Interviewer: The target is TfoX C-terminal domain-containing protein, with this sequence: MKNLGKTSVQWLKAVGIHSPEQLRAVGAAAAYSKVKSRGFRVSKVLLYALEGALLDVHWSELNEDHKSKLLKDTQQPLSPPT

The starting minibinder is: SNFEDRVFKRAEEAKDEIERAALEYALEGMDVVEEAGKNAKKAVKEFVEDIKGEDKEILKNMRNLYKEAVKESKDEKREKYKLFVDFLKEAIN

The two are predicted to dock like this:
């Protein structure tokens, strides 16, 4: 996938995300949160890279409103299934 | 790359939190360089801006690692790693 290198892929695998289909099902915000919660020290650029990968664009092409929404989505508690 | 693989292994085995954090951020940055294409300067700048508030020892360890990455690389990749060295130098001071 675009934006995602060897290390990013290994980190996704470590949190149970092994395919592009699984990444799409989880979503960029949740995937980033899982990697961060696992204890990996990561920047917001990983969040943008994951979103860009799902949209097939380089993450630097995401506009500021989109980046802000993504970040907001990662700052809210994950809702457990009810 | 062979160098990124060795760094990944070092990060998995790191005992020290400062060292581990620096290796992990540096690994993310190596992916940024590998995937940036023509957007490398913008991508590196945005990455360093996001982490510049970290402990200065983390930033210093990252810069030293990227200096090694410069030595291990050629052509465009080498130039991209030099960008990291330069931006981290500014962020430290």
């Amino acid at each position: 996938m675009k934006n995602l290198g060897k290390t990013s892929v290994q980190w996704l695998k470590a949190v149970g995300i092994h395919s592009p289909e699984q990444l799409r099902a989880v979503g960029a915000a949740a995937a980033y949160s899982k990697v961060k919660s696992r204890g990996f020290r990561v920047s917001k650029v990983l969040l943008y890279a994951l979103e860009g990968a799902l949209l097939d664009v380089h993450w630097s092409e995401l506009n500021e409103d989109h980046k802000s929404k993504l970040l907001k989505d990662t700052q809210q508690p994950l809702s457990p299934p009810t | 790359s062979n160098f990124e693989d060795r760094v990944f292994k070092r990060a998995e085995e790191a005992k020290d939190e400062i060292e581990r954090a620096a290796l992990e951020y540096a690994l993310e940055g190596m992916d940024v360089v590998e995937e940036a294409g023509k957007n490398a300067k913008k991508a590196v700048k945005e990455f360093v801006e996001d982490i510049k508030g970290e402990d200065k020892e983390i930033l210093k360890n990252m810069r030293n690692l990227y200096k090694e990455a410069v030595k291990e690389s050629k052509d465009e990749k080498r130039e991209k790693y030099k960008l990291f060295v330069d931006f981290l130098k500014e962020a430290i001071n």

Designer: Every structure here is a prediction, and all statements about binding are computed rather than measured.

Interviewer: What happens with E to Q at position 24 of the binder?

Designer: Computed binding holds about level, so the starting design stays. This helix 2 residue loses contact with the target's W11 but still rests against F40 and R41 and hydrogen-bonds to the R41 backbone. A neutral amide can make that bond too, which may explain the tolerance.

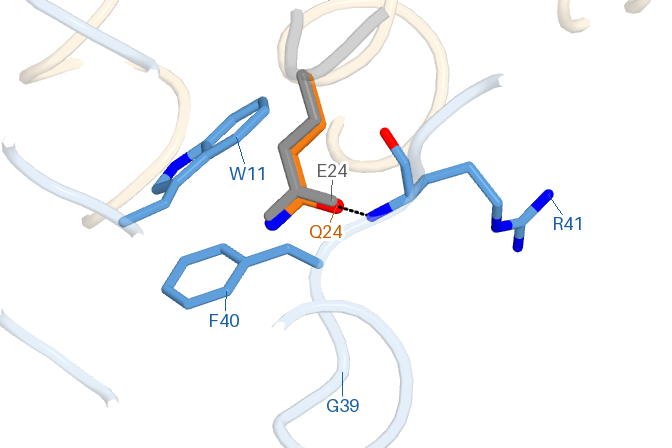
E to Q at position 24 near target W11, F40 and R41, with the old side chain gray, the new one orange and target residues blue. Dashes in these pictures mark polar contacts in a single prediction; only those that persist from model to model count as bonds in the text.

Interviewer: And E to Q at position 4, in helix 1?

Designer: Computed binding goes up, and this becomes the working design. Both side chains hydrogen-bond to the target's T7, so that bond needs no charge. The binder's D31 also gains a hydrogen bond to the target's K6 backbone, which may contribute.

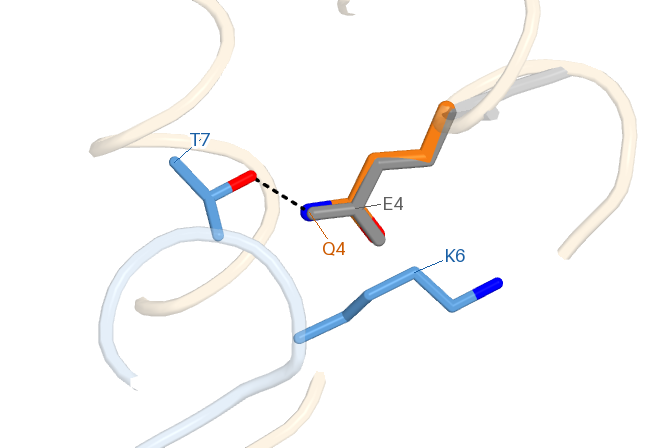
E to Q at position 4, with target K6 and T7.

Interviewer: What about E to F at position 24?

Designer: That sends computed binding down. The ring lies against the target's F40 and R41, but the W11 contact and the hydrogen bond to R41's backbone are gone. Glutamine also loses W11 without penalty, so the missing bond or added bulk is the likelier cause.

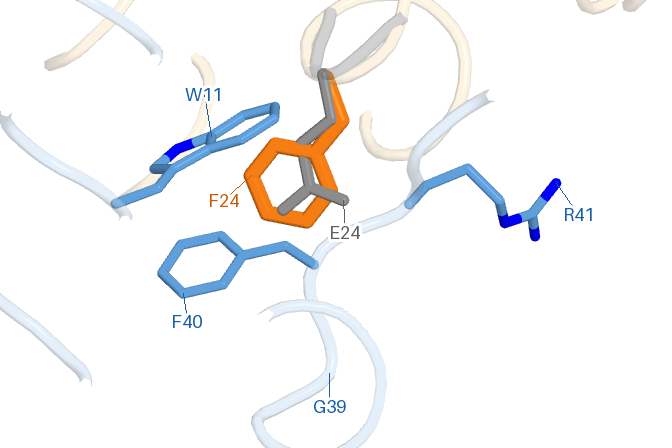
E to F at position 24, with target W11, F40 and R41.

Interviewer: How does I to T at position 51 fare, together with I to M at position 58?

Designer: Computed binding goes down. In helix 3, either residue at 51 only grazes the target's S43, while in helix 4, position 58 loses a faint contact with R41. Such marginal contacts explain little. The isoleucines may support the binder's fold, but the two effects cannot be separated.

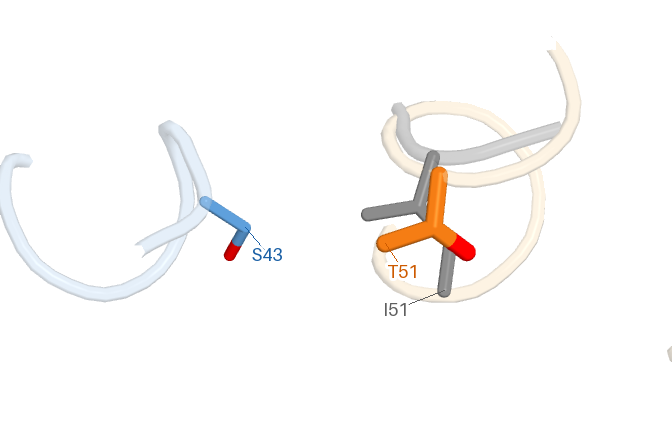
I to T at position 51, with target S43.

Interviewer: Suppose we pair S to E at position 1 with F to N at position 8.

Designer: Down goes computed binding. The binder's F8, in helix 1, covers the target's T7, Q10 and W11, whereas the smaller, polar asparagine just brushes Q10. Position 1 gives up only a glancing contact with K6. Losing the ring seems the likelier cause, though neither replacement appears alone.

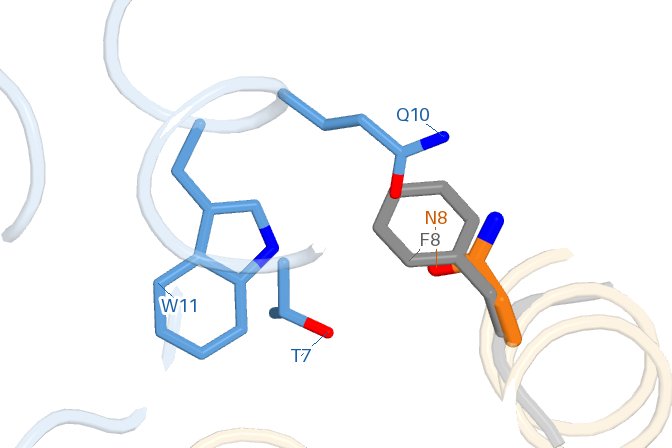
F to N at position 8, with target T7, Q10 and W11.

Interviewer: What does E to N at position 35 do?

Designer: Computed binding is essentially unchanged, and so is the working design. On helix 2, glutamate lies along the target's N3, L4 and G5. The shorter asparagine keeps only N3 of these but hydrogen-bonds to its backbone, plausibly an even trade.

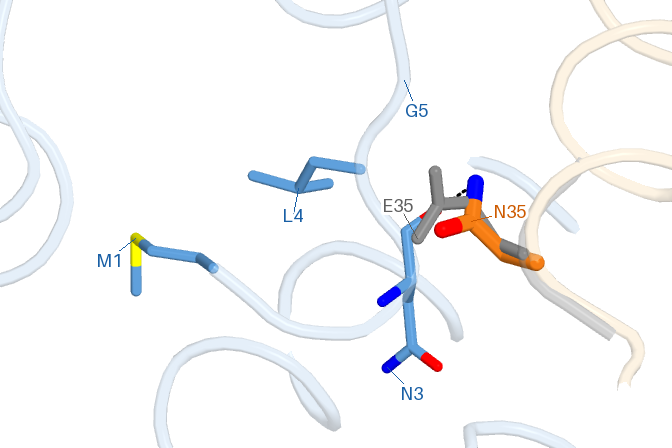
E to N at position 35, with target N3, L4 and G5.

Interviewer: And Q to I at position 4?

Designer: It takes computed binding down. Isoleucine's side chain cannot hydrogen-bond to the target's T7 and merely skims K6. Glutamate and glutamine both make the bond, suggesting this position needs a polar tip.

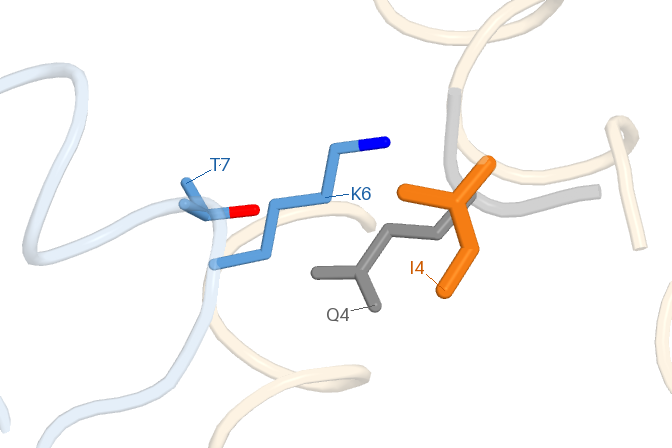
Q to I at position 4, with target K6 and T7.

Interviewer: What about A to M at position 43 plus D to W at position 50?

Designer: Computed binding goes down sharply. Both sit in helix 3. Methionine touches the target's W59, as alanine does. Tryptophan stays against K44 but loses aspartate's salt bridge and its hydrogen bond to the K44 backbone. That loss is the obvious suspect, although the larger methionine could share the blame.

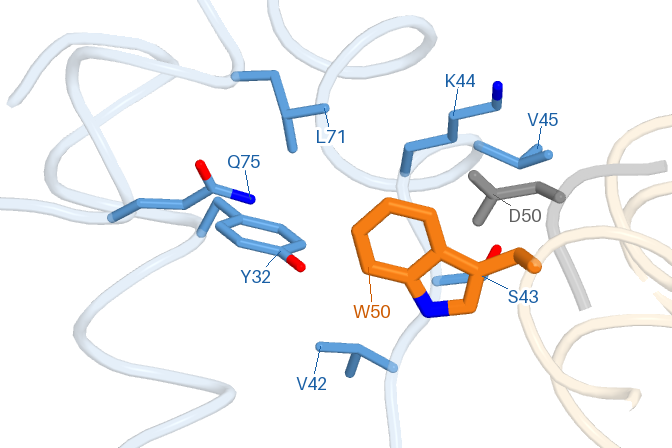
D to W at position 50, with target K44 and its neighbors S43 and V45.

Interviewer: Now that the binder carries Q4, what does E to Q at position 24 do?

Designer: Again computed binding hardly moves, and E24 stays. Glutamine lets go of the target's W11 while keeping F40, R41 and the backbone hydrogen bond. Charge appears dispensable at this side-chain length.

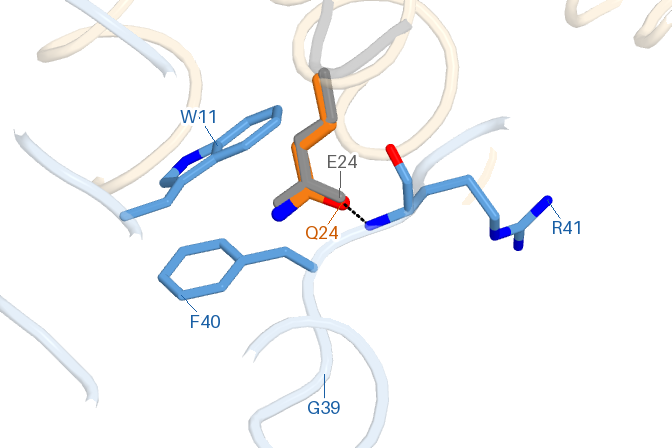
E to Q at position 24, with target W11, F40 and R41.

Interviewer: How about L to M at position 27, in helix 2?

Designer: With methionine, computed binding goes down. Leucine rests on the target's T7; methionine also reaches W11 and adds a hydrogen bond from its own backbone to T7. Meanwhile, the binder's E24 loses W11, so the longer side chain may be displacing a neighbor.

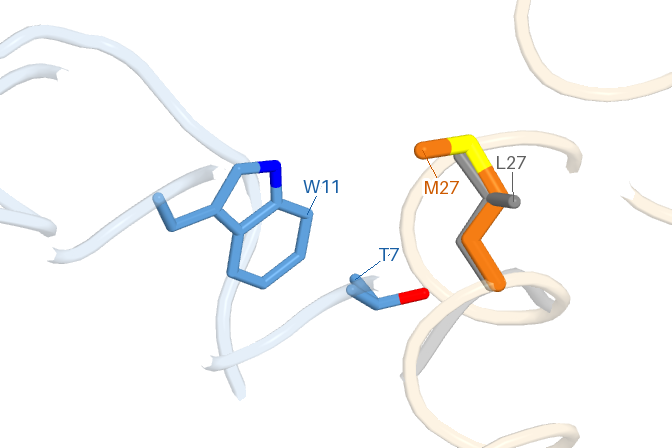
L to M at position 27, with target T7 and W11.

Interviewer: And I to Y at position 58?

Designer: Computed binding goes down here too. Either residue makes only fleeting contact with the target's R41, so the interface offers no explanation. Tyrosine may fit the binder's own fold less well.

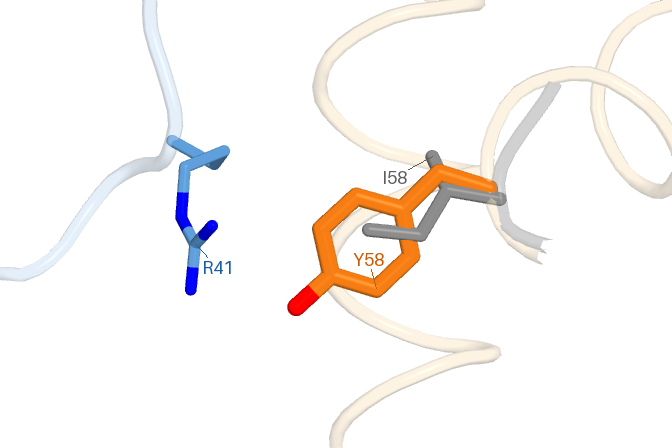
I to Y at position 58, with target R41.

Interviewer: What comes of S to P at position 1 with Y to H at position 25?

Designer: The pair brings computed binding down. The binder's Y25, in helix 2, spans the target's R41, V42 and S43, and the smaller histidine misses S43. Proline loses serine's faint touch on K6. Reduced coverage at 25 is a plausible cause, but it is not isolated.

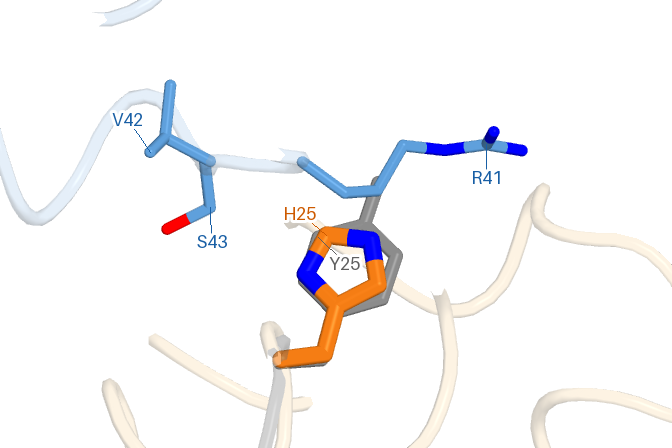
Y to H at position 25, with target R41, V42 and S43.

Interviewer: What about D to L at position 31?

Designer: Computed binding goes far down, and the prediction cannot place the binder reliably. From helix 2, aspartate hydrogen-bonds to the backbone of the target's G5, K6, T7 and S8, and to the S8 side chain. A target helix begins there, where exposed backbone NH groups typically welcome a carboxylate. Leucine is similar in size but cannot accept those bonds.

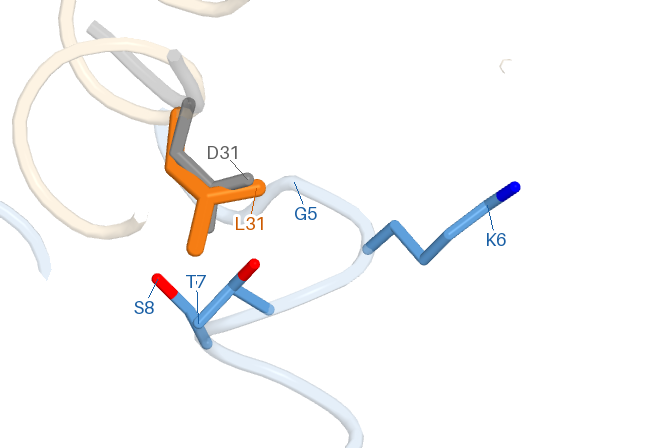
D to L at position 31, with the variant overlaid on the earlier design's pose beside target G5, K6, T7 and S8.

Interviewer: And D to Q at position 31?

Designer: Computed binding again goes down steeply. Glutamine hydrogen-bonds to the target's N3, G5 and S8 but loses the K6 and T7 backbone, and the binder's Q4 loses its bond to T7. Polarity alone seems insufficient; aspartate's short reach, its charge or both probably matter.

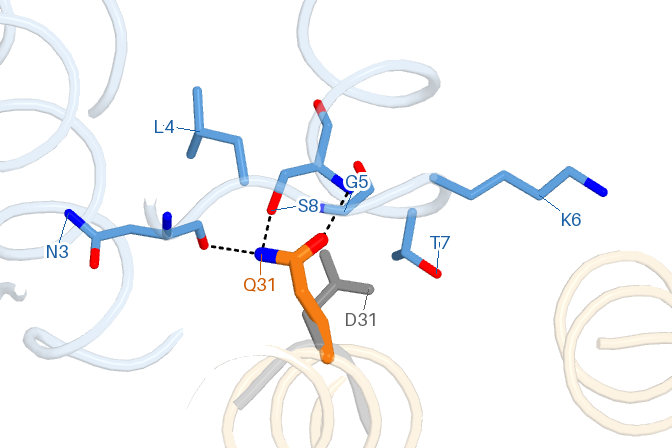
D to Q at position 31, with target residues N3 through S8.

Interviewer: What does E to D at position 24 give?

Designer: Computed binding goes up, making this variant the working design. Aspartate keeps the target's F40 and R41 and the backbone hydrogen bond, though it lacks W11 in this prediction. Glutamine has the same contacts, so they don't explain the gain. Perhaps a shorter side chain makes the bond with less flexibility to give up.

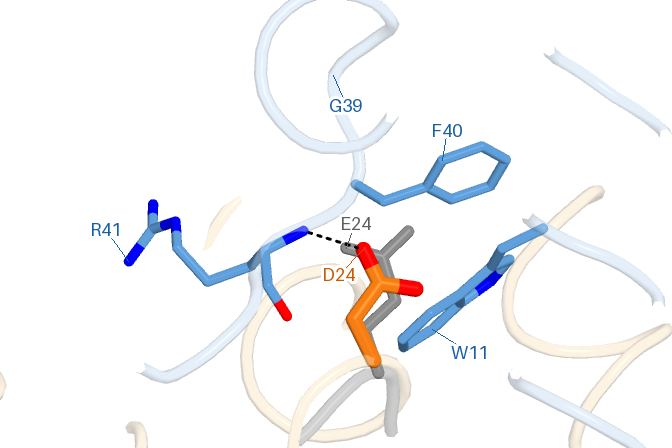
E to D at position 24, with target W11, F40 and R41.

Interviewer: How does L to H at position 27 fare?

Designer: Computed binding goes down by a wide margin. Histidine keeps leucine's contact with the target's T7 and adds hydrogen bonds to it, but the binder's F8 loses T7. As with methionine, crowding may outweigh the new contacts.

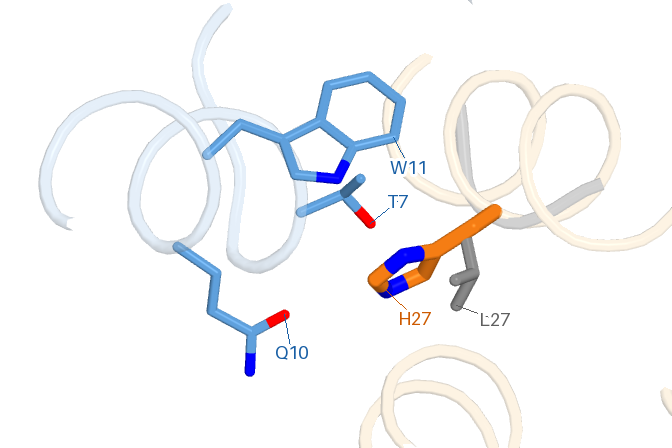
L to H at position 27, with target T7, Q10 and W11.

Interviewer: And E to H at position 28, also in helix 2?

Designer: That drives computed binding far down. Glutamate hydrogen-bonds to the target's S43 side chain and the backbone of S43 and L46. Histidine touches more residues but keeps only the bond to the S43 backbone, and the binder's F8 loses T7 and W11. The ring apparently cannot match the carboxylate's geometry.

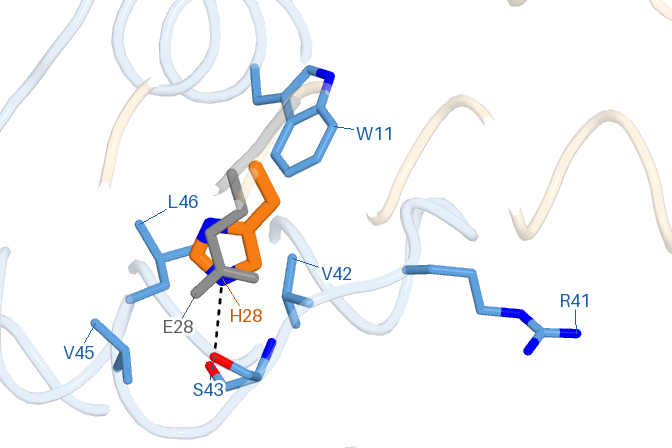
E to H at position 28, with target W11, V42, S43 and L46.

Interviewer: What about R to K at position 20 together with L to A at position 27?

Designer: Computed binding goes up, and both replacements enter the working design. On helix 2, arginine only brushes the target's G39 and F40 at this stage, whereas lysine hydrogen-bonds to the G39 backbone. Alanine still touches T7 and adds a hydrogen bond through its own backbone, though methionine and histidine do that too. Less crowding at 27 would fit all these variants, but neither replacement can be credited alone.

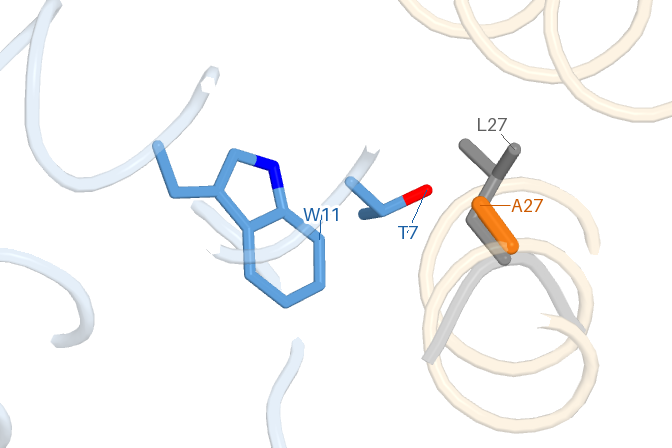
L to A at position 27, with target T7 and W11.

Interviewer: And K to I at position 20?

Designer: Computed binding goes down, so lysine stays. Isoleucine has no lasting contact with the target and no side-chain donor for the G39 backbone. Losing that bond probably accounts for the decline.

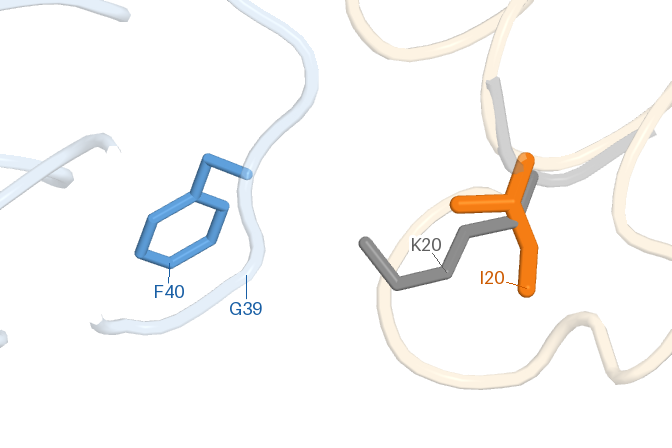
K to I at position 20, with target G39 and F40.

Interviewer: Which design comes out best overall?

Designer: The one carrying Q4, K20, D24 and A27. Its computed binding is far above the starting design's, and its predicted interface is confident. The sequence is: SNFQDRVFKRAEEAKDEIEKAALDYAAEGMDVVEEAGKNAKKAVKEFVEDIKGEDKEILKNMRNLYKEAVKESKDEKREKYKLFVDFLKEAIN

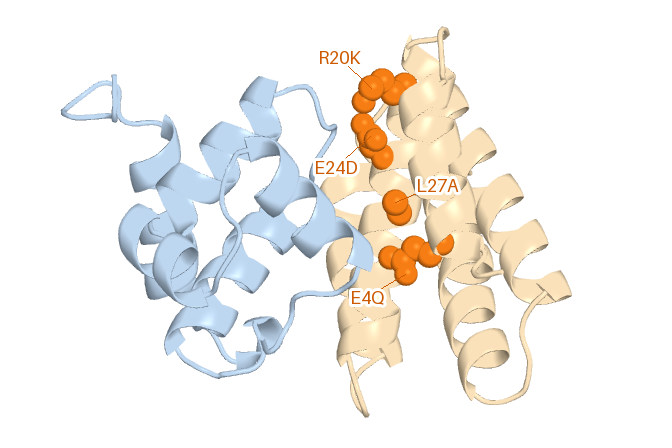
The final complex, with the target pale blue, the binder pale orange and side chains that differ from the start as orange spheres.

Interviewer: What does this target want from a binder?

Designer: The predictions favor well-placed polar groups that meet the target's backbone, mostly from helix 2. Binder D31 engages target G5 through S8, and E28 engages S43 and L46; every replacement tried at either carries a heavy predicted cost. Aspartate is preferred at 24 for R41, lysine over isoleucine at 20 for G39, and glutamine at 4 for T7. Position 35 is more forgiving.

With less certainty, because the evidence comes from paired replacements, they favor D50 against target K44, the aromatic F8 over T7, Q10 and W11, Y25 along R41 through S43, and a small residue at 27. They argue against swapping hydrogen-bonding side chains for hydrophobic ones, putting methionine or histidine at 27, and disturbing the binder's I58, even though it is nearly out of the target's reach.